Substitutions in a minibinder against a Sphingobacterium HicA toxin

The target is a type II toxin-antitoxin system HicA family toxin from Sphingobacterium.

Target sequence: MISFTQYNLDKIESLFNDLGYKVRYEKGNFKTGACVIQNSKVIVVNRFSNLEIKILSLIQLLKDFDLEKGQLDEKQHIFFKSLIKITV

Starting binder sequence: NEEKLNKKLKEILFEHIRKINPKMSKEEAEKLADGFTPINAKNDEKSDEVLARMLIVALREILGDEKFDEEKIRKKLLEAIKKVRKELQ

A model of the two together, with the target as the first chain:
Amino acid sequence: MISFTQYNLDKIESLFNDLGYKVRYEKGNFKTGACVIQNSKVIVVNRFSNLEIKILSLIQLLKDFDLEKGQLDEKQHIFFKSLIKITV
Amino acid sequence: NEEKLNKKLKEILFEHIRKINPKMSKEEAEKLADGFTPINAKNDEKSDEVLARMLIVALREILGDEKFDEEKIRKKLLEAIKKVRKELQ
């Protein structure tokens, strides 16, 4: 189980960036969601959520993604697998 | 059902692009609105708030330097989304 730290949030954000997503922290009362805007993939995160909620919501979003071979290097793939096991 | 919601969201975005920047051609506004697609949009009212925020982010990206009152527009977008959901169900 990863700890709910800023370090791990940064690693998760980096993983999304490497997958082509821009992570945006927006004000409001909403749950994390994703969309495409003008061929850009964007994730919208509630900036007022605590660190645990931010991390768990991003992990849940990752579980919805069907990643193909070659999208992640070996180290990233290991990290991805460790993340999705946490929310089982 | 999800495709019907996505189509309506693009129509809402189109209307607001034209409202905020009426100098943009109809064809350009339609193309830009067509480029918006939510991922895994749920058919419940709890997701309406994130859809409204996504549309604000889209407007910000599309309109660039054109200024608009984001909170006023967000409230209008949220109401439009709720109306669309009632019409679909």
């Amino acid at each position: 189980m990863i700890s709910f730290t800023q370090y791990n949030l940064d690693k998760i954000e980096s993983l999304f960036n490497d997958l082509g997503y821009k992570v945006r922290y927006e004000k409001g009362n909403f749950k994390t969601g994703a969309c495409v805007i003008q061929n850009s993939k964007v994730i919208v995160v509630n900036r007022f959520s605590n660190l645990e909620i931010k991390i768990l919501s991003l992990i849940q979003l990752l579980k919805d993604f069907d990643l193909e071979k070659g999208q992640l290097d070996e180290k990233q793939h290991i990290f991805f697998k460790s993340l999705i096991k946490i929310t089982v | 059902n999800e495709e019907k919601l996505n189509k309506k969201l693009k129509e809402i975005l189109f209307e607001h692009i034209r409202k905020i920047n009426p100098k943009m051609s109809k064809e350009e506004a339609e193309k830009l609105a067509d480029g918006f697609t939510p991922i895994n949009a749920k058919n419940d009212e709890k997701s309406d708030e994130v859809l409204a925020r996504m549309l604000i982010v889209a407007l910000r990206e599309i309109l660039g330097d054109e200024k608009f009152d984001e909170e006023k527009i967000r409230k209008k977008l949220l109401e439009a989304i709720k109306k669309v959901r009632k019409e679909l169900q």

All structures and effects here are computed, not measured, with each outcome drawn from a comparison of predicted interfaces.

1. F36L+E49L ranks far lower than the starting design, which remains the current lead. In the lead, Phe36 lies on the binder's strand and packs against target Cys35, while Glu49 in the third helix rests on target Asn29 and Phe30. The mutant has no reliable pose, so its contacts cannot be read. Losing the broad aromatic face at position 36 may weaken the packing, but either substitution could be responsible.

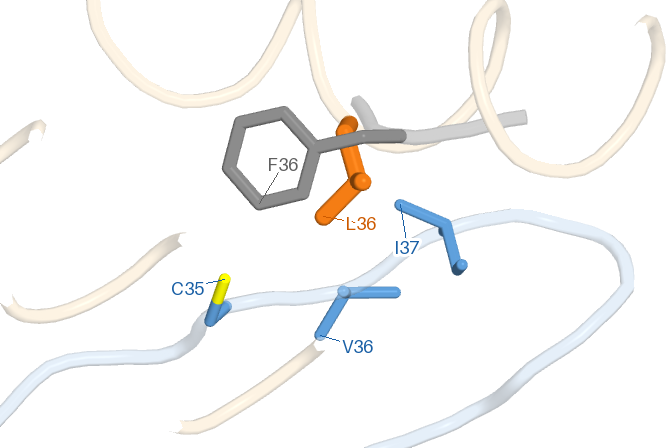
F36L beside target Cys35, Val36 and Ile37, with the old side chain in gray, the new one in orange and target residues in blue. Throughout, dashed lines are the polar contacts of just the one model drawn; the description keeps to bonds found in a majority of the models.

2. With T37G+A58I, predicted binding is greatly reduced and the complex becomes uncertain. The lead's Thr37 pairs backbone to backbone with target Val36, and its Ala58, in the third helix, packs on target Ile37. Glycine can make the same hydrogen bond, but its flexibility may loosen the strand. Isoleucine may also be too large for the space that alanine fills.

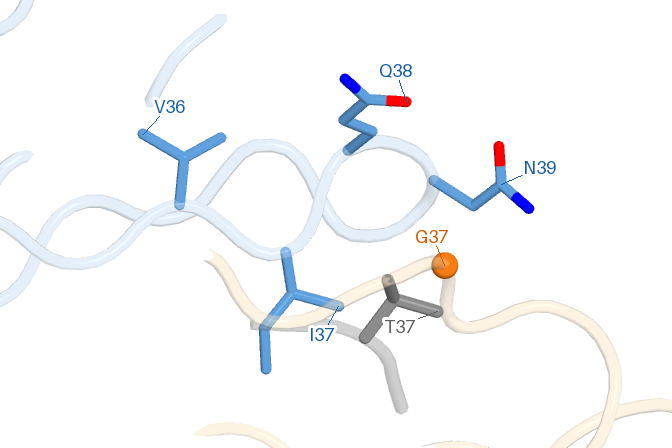
T37G near target Val36, Ile37, Gln38 and Asn39.

3. G35E+I62T falls far below the current lead in rank. Binder Gly35, at the end of the second helix, normally forms a backbone hydrogen bond with target Gln38, a residue that binder Ile62 only grazes. No dependable pose emerges for the mutant. Glycine permits close approaches and backbone angles that other residues resist, which may matter where this helix turns into the strand.

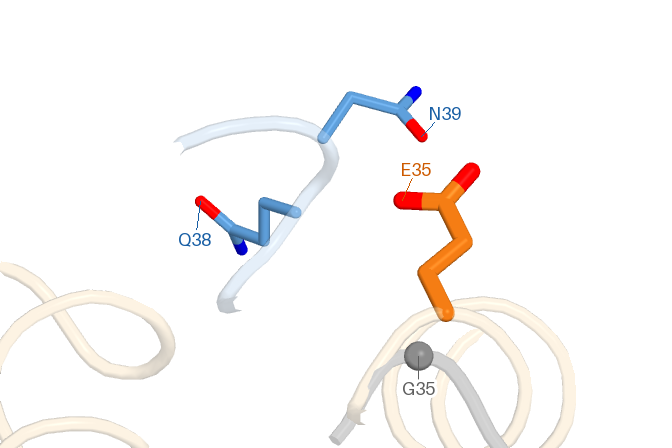
G35E next to target Gln38 and Asn39.

4. Predicted affinity is much lower for L32Q+F36I. In the lead, Leu32 of the second helix hydrogen bonds to target Gln38 through its backbone, and Phe36 covers target Cys35. The mutant cannot be placed with confidence. Glutamine keeps the backbone group but gives up hydrophobic character, and isoleucine, like leucine earlier, may be a poor stand-in for the ring at position 36.

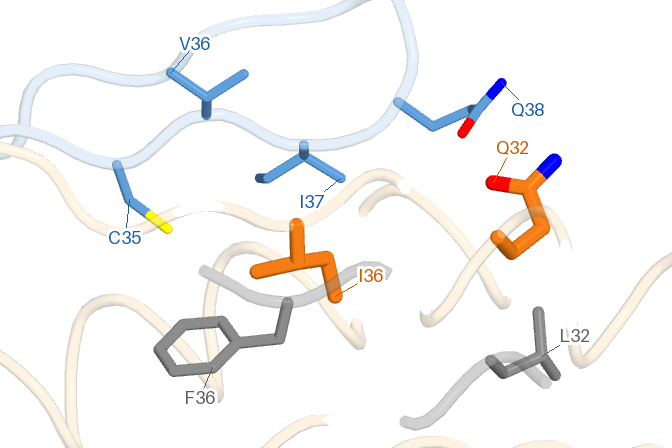
F36I and L32Q alongside target Cys35, Val36, Ile37 and Gln38.

5. A41R+D44K improves predicted binding and becomes the current lead. Neither Ala41 nor Asp44, both in the loop after the binder's strand, had a lasting contact with the target. Arg41 now hydrogen bonds to the backbone of target Thr32, packs against Leu61 and Asp64, and forms a salt bridge with Asp64. Lys44 only brushes target Gln60 and Asp64, and binder Ile39 gains packing on target Phe65. The loop has become more positive beside an acidic residue, which plausibly helps. Arginine makes the clearer contacts, but the two substitutions are not tested apart.

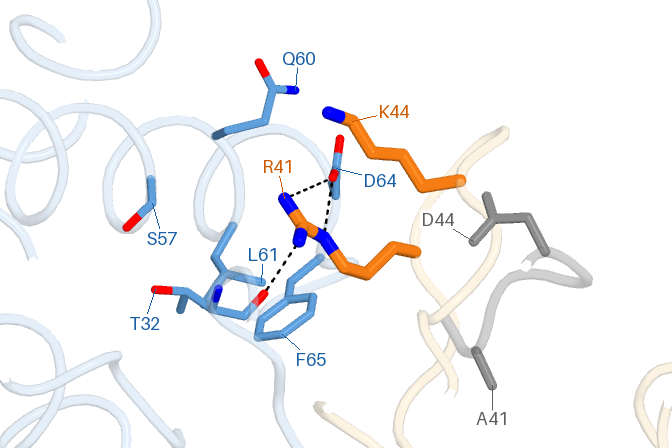
A41R and D44K near target Thr32, Gln60, Leu61, Asp64 and Phe65, with the old binder laid onto the new pose.

6. L32Y+K44R ranks far lower than the new lead. Tyr32 packs on target Gln38, where leucine made a backbone hydrogen bond. Arg44 goes beyond lysine's light touch, packing on and hydrogen bonding to target Gln60 and forming a salt bridge with Asp64. Meanwhile, binder Arg41 loses its own bridge to Asp64. The two arginines may be competing for one carboxylate, though the tyrosine could also be costly. New contacts need to be weighed against those they displace.

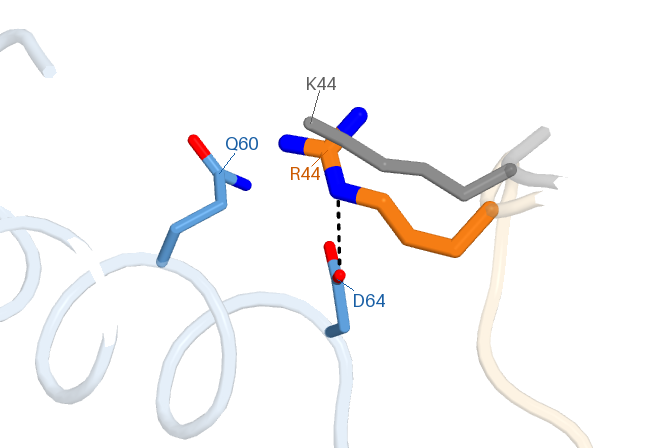
K44R with target Gln60 and Asp64.

7. For G35S+A58M, predicted binding drops sharply, and no convincing pose is found. The substitutions enlarge two small binder residues: Gly35, whose backbone bonds to target Gln38, and Ala58, which sits against target Ile37. Serine is a modest addition and methionine is flexible, yet the pair is not accommodated. Space may be tight at one or both sites.

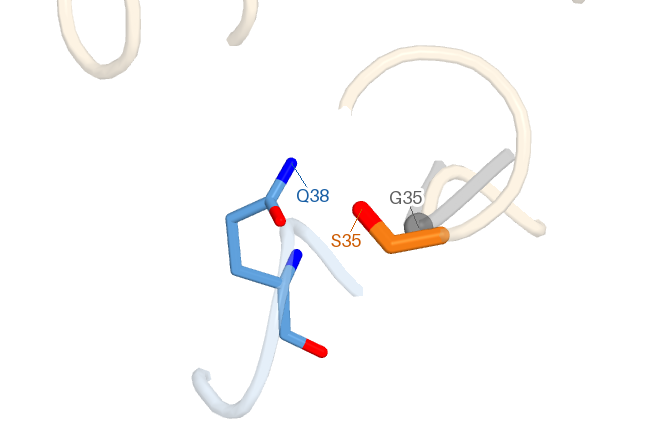
G35S near target Gln38, with the mutant laid onto the earlier design's pose.

8. G35L+P38Y also ranks far lower. Besides replacing the glycine that meets target Gln38, it removes the strand's Pro38, which lies lightly against target Ala34 and Cys35. The binding mode is unresolved. Proline contributes little direct contact, but its ring restricts the backbone and may help set the shape of the strand.

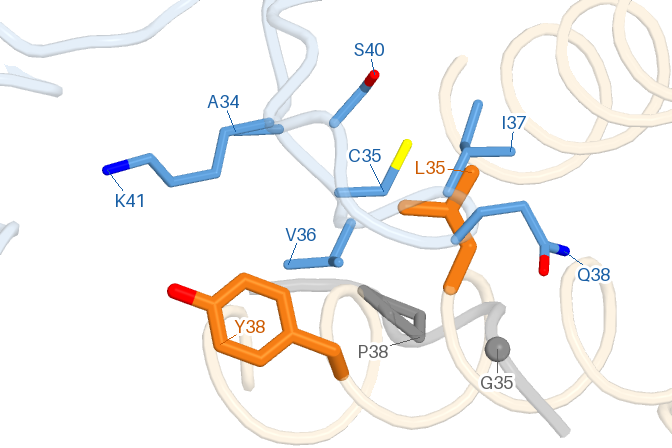
G35L and P38Y along target Ala34 to Gln38, with the mutant laid onto the earlier design's pose.

9. T37I+I39R gives much lower predicted affinity and no trustworthy complex. In the lead, Thr37 pairs with target Val36, while Ile39, just past the strand, makes a backbone hydrogen bond with target Ala34 and packs on Ala34, Cys35, Val36 and Phe65. That patch is nonpolar, so burying a charged arginine there is likely to be expensive. Isoleucine at position 37 keeps threonine's branching but lacks its hydroxyl.

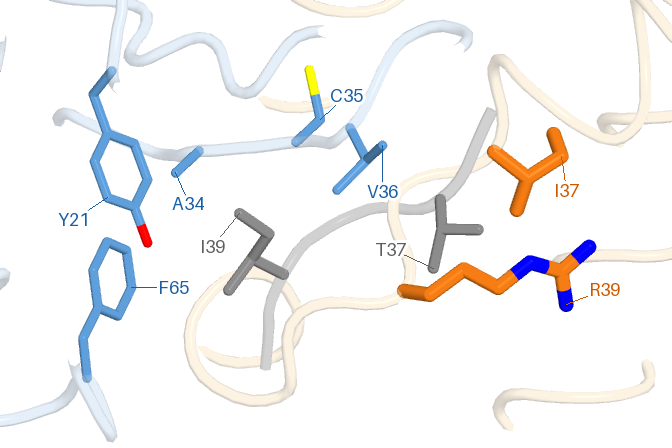
I39R and T37I near target Tyr21, Ala34, Cys35, Val36 and Phe65, with the mutant laid onto the earlier design's pose.

10. Predicted binding is strongly reduced by T37S+I39F, and the pose is again in doubt. Serine keeps the hydroxyl of the residue that pairs with target Val36, and phenylalanine keeps the hydrophobicity needed against Val36 and Phe65. Both, however, lack the branch next to the backbone that favors an extended chain. Shape may therefore matter here as well as polarity.

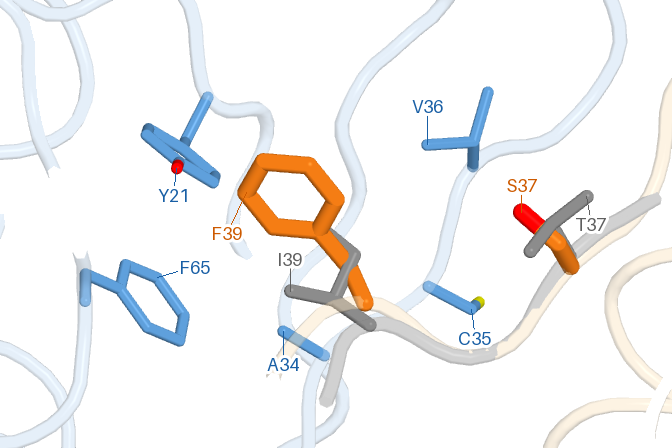
I39F and T37S beside target Tyr21, Ala34, Cys35, Val36 and Phe65.

11. R41H+R53Y lands far below the current lead, without a reliable placement on the target. In the lead, Arg41 links the target's Thr32 backbone to Asp64, while Arg53 in the third helix packs on target Glu26 and Phe30 and hydrogen bonds to the Lys27 backbone. Histidine is shorter and mostly neutral, and tyrosine is rigid and uncharged. Neither seems likely to reproduce arginine's reach and charge near these acidic residues.

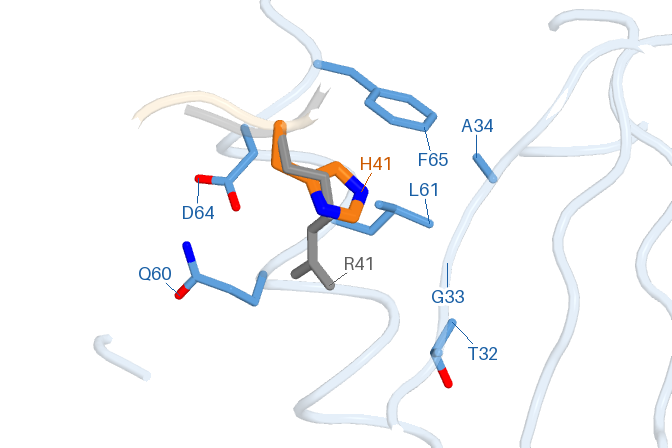
R41H near target Thr32, Leu61, Asp64 and Phe65.

12. With T37L+P38Y, predicted affinity is far lower. These neighbors on the binder's strand normally run along target Ala34, Cys35 and Val36, but the mutant's position is too uncertain to interpret. Leucine is a weaker strand former than threonine, and tyrosine removes proline's constraint while adding bulk. Either could disturb the backbone pairing.

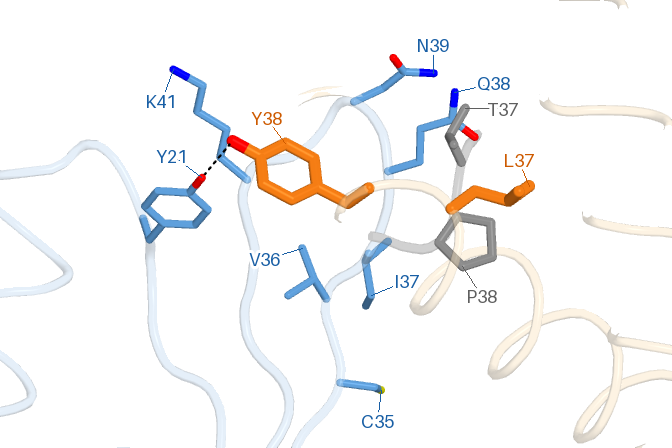
P38Y and T37L near target Tyr21, Cys35, Val36, Ile37 and Gln38.

13. K44E+R60A ranks much lower. Glu44 gives up the light contact with target Gln60 and Asp64 and packs on target Lys31 instead. In the third helix, Ala60 loses the salt bridge that arginine made with target Glu26, and a new bridge from binder Glu61 to target Lys22 does not make up the difference. Both substitutions remove positive charge near target acids, a plausible cause of the decline.

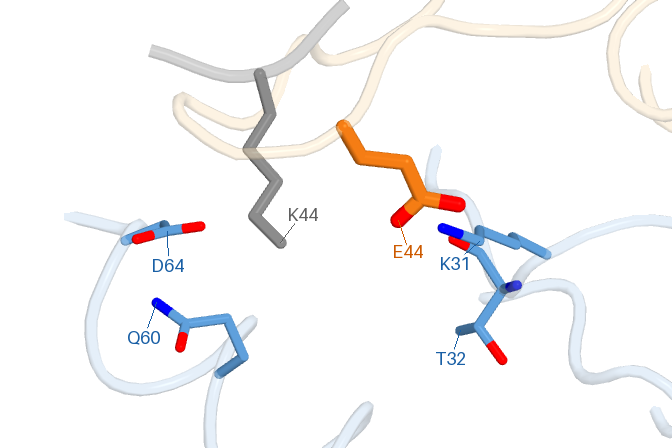
K44E with target Lys31, Thr32, Gln60 and Asp64.

14. M54L+E61M, both in the third helix, greatly reduces predicted binding. Met54 packed on target Gly33, Ala34 and Cys35, whereas Leu54 trades Gly33 for Val44. Met61 packs on target Ile37, as glutamate did. The surrounding interface shifts: binder Leu32, Ile39 and Val57 pick up target Gln38, Tyr21 and Val44, respectively, but Arg41 loses its hydrogen bond to Thr32, Val50 leaves Phe30 and Val57 leaves Ile37. Branched leucine may seat the helix differently from slender methionine, although the loss of charge at position 61 could contribute.

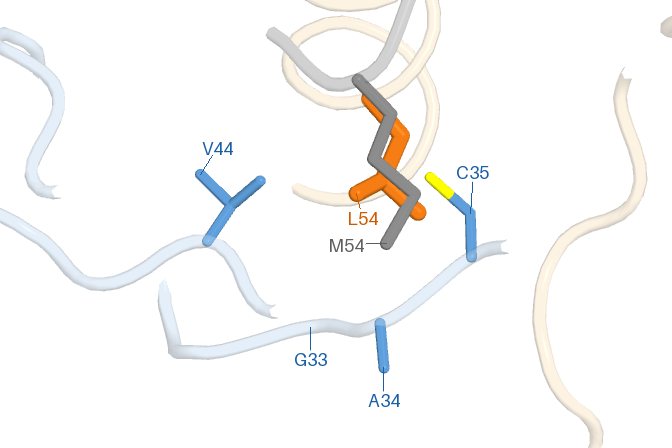
M54L against target Gly33, Ala34, Cys35 and Val44.

15. E49Q+V50L ranks higher and takes over as the current lead. Gln49 skims target Asn29 and Phe30, just as glutamate did in the preceding lead. Val50 packed only on target Phe30, while Leu50 also reaches Gly33 and Val44. The longer hydrophobic side chain probably fills spare room beneath the third helix, though an effect of neutralizing position 49 cannot be excluded.

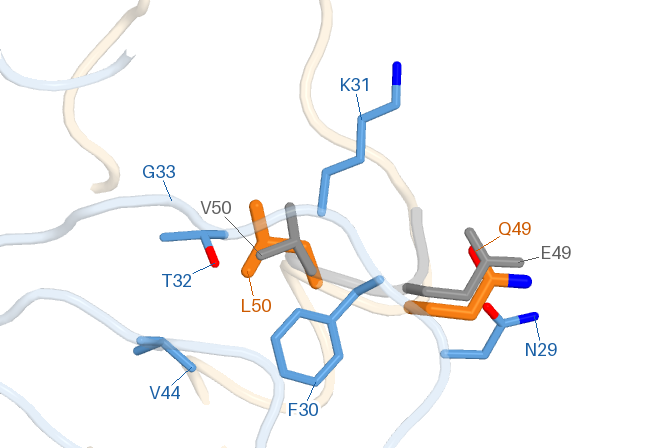
V50L and E49Q near target Asn29, Phe30, Gly33 and Val44.

16. Predicted affinity is much lower with A58I+R60Y, for which no credible pose appears. The lead's Ala58 fits against target Ile37, and its Arg60 forms a salt bridge with target Glu26. Tyrosine cannot supply that charge, and isoleucine may crowd the packing, in keeping with the earlier enlargements at position 58.

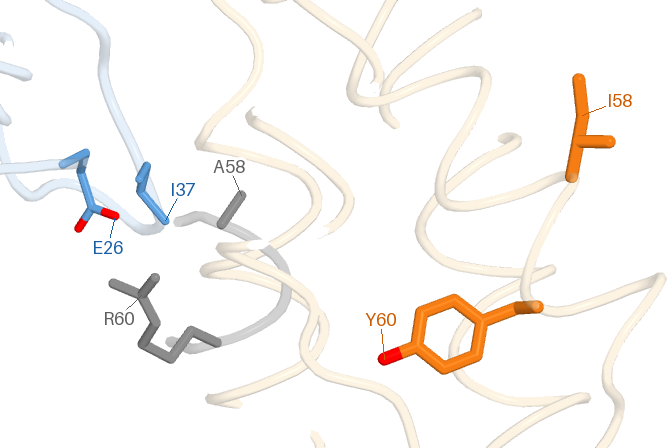
R60Y and A58I beside target Glu26 and Ile37, with the mutant laid onto the earlier design's pose.

17. E30K+Q49E improves predicted binding, making this mutant the current lead. Position 30, in the binder's second helix, has no persistent target contact as either glutamate or lysine. Position 49 returns to its original glutamate and still only grazes target Asn29 and Phe30. Elsewhere, binder Arg53 gains a salt bridge with target Glu26. That bridge may help, but the contacts do not show how either substitution brings it about.

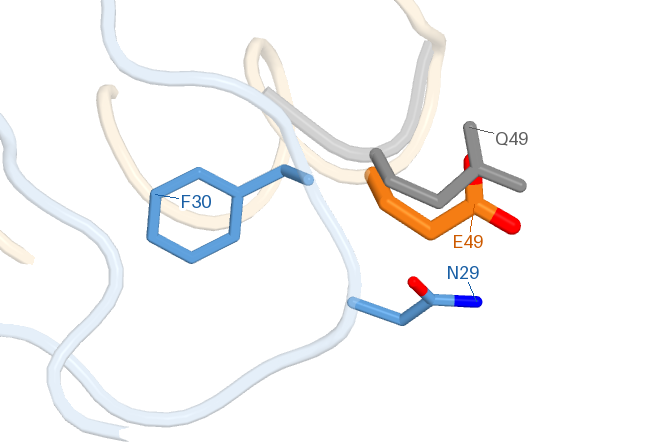
Q49E next to target Asn29 and Phe30.

18. A58I+R60D ranks far lower and yields no dependable complex, so the lead stands. Aspartate replaces the arginine that bridges to target Glu26, and would be expected to repel that residue. Isoleucine again adds bulk where alanine meets target Ile37. Both are plausible penalties, and this mutant cannot separate them.

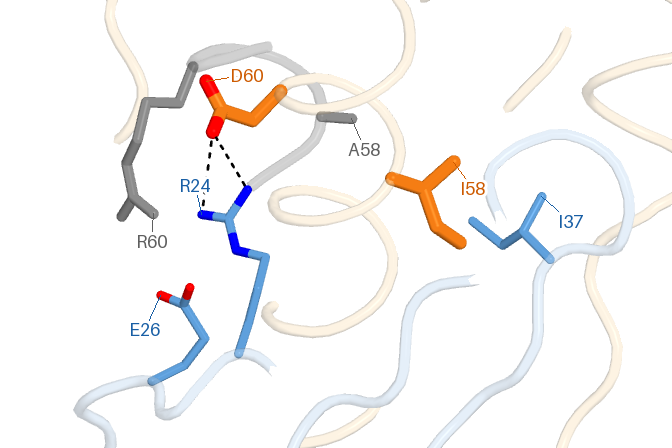
A58I and R60D near target Arg24, Glu26 and Ile37.

The best design overall is mutant 17, which carries E30K+A41R+D44K+V50L relative to the start. It ranks far higher than the starting design, and its interface is predicted with confidence.

Final binder sequence: NEEKLNKKLKEILFEHIRKINPKMSKEEAKKLADGFTPINRKNKEKSDELLARMLIVALREILGDEKFDEEKIRKKLLEAIKKVRKELQ

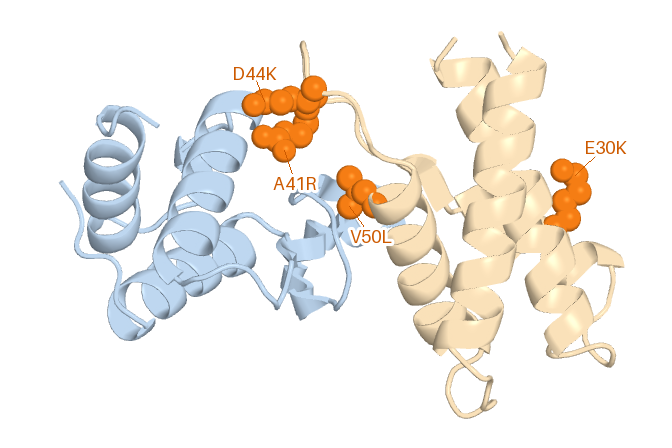
The whole final complex, with the target in pale blue, the binder in pale orange and the side chains that differ from the start as orange spheres.

Against this target, the predictions favor a binder that pairs its backbone with target Ala34, Val36 and Gln38, here through Ile39, Thr37 and Gly35. That segment appears to prefer glycine at 35, an aromatic ring at 36, threonine at 37, proline at 38 and a branched hydrophobic residue at 39, with Leu32 nearby against target Gln38. The third helix supplies fitted nonpolar packing: leucine at 50 against target Phe30 and Val44, methionine at 54 over Gly33 to Cys35, and Val57 and a small Ala58 against Ile37.

Around this core, the predictions favor complementary charges, with binder Arg41 at target Asp64, Lys44 close by, Arg53 and Arg60 at target Glu26, and Glu61 at target Arg24. They disfavor enlarging positions 35 or 58, burying a charge at 39, removing the arginines, or adding one at 44 that may compete for Asp64. Because every mutant changes a pair of residues, and many give no interpretable pose, these preferences for individual positions remain inferences.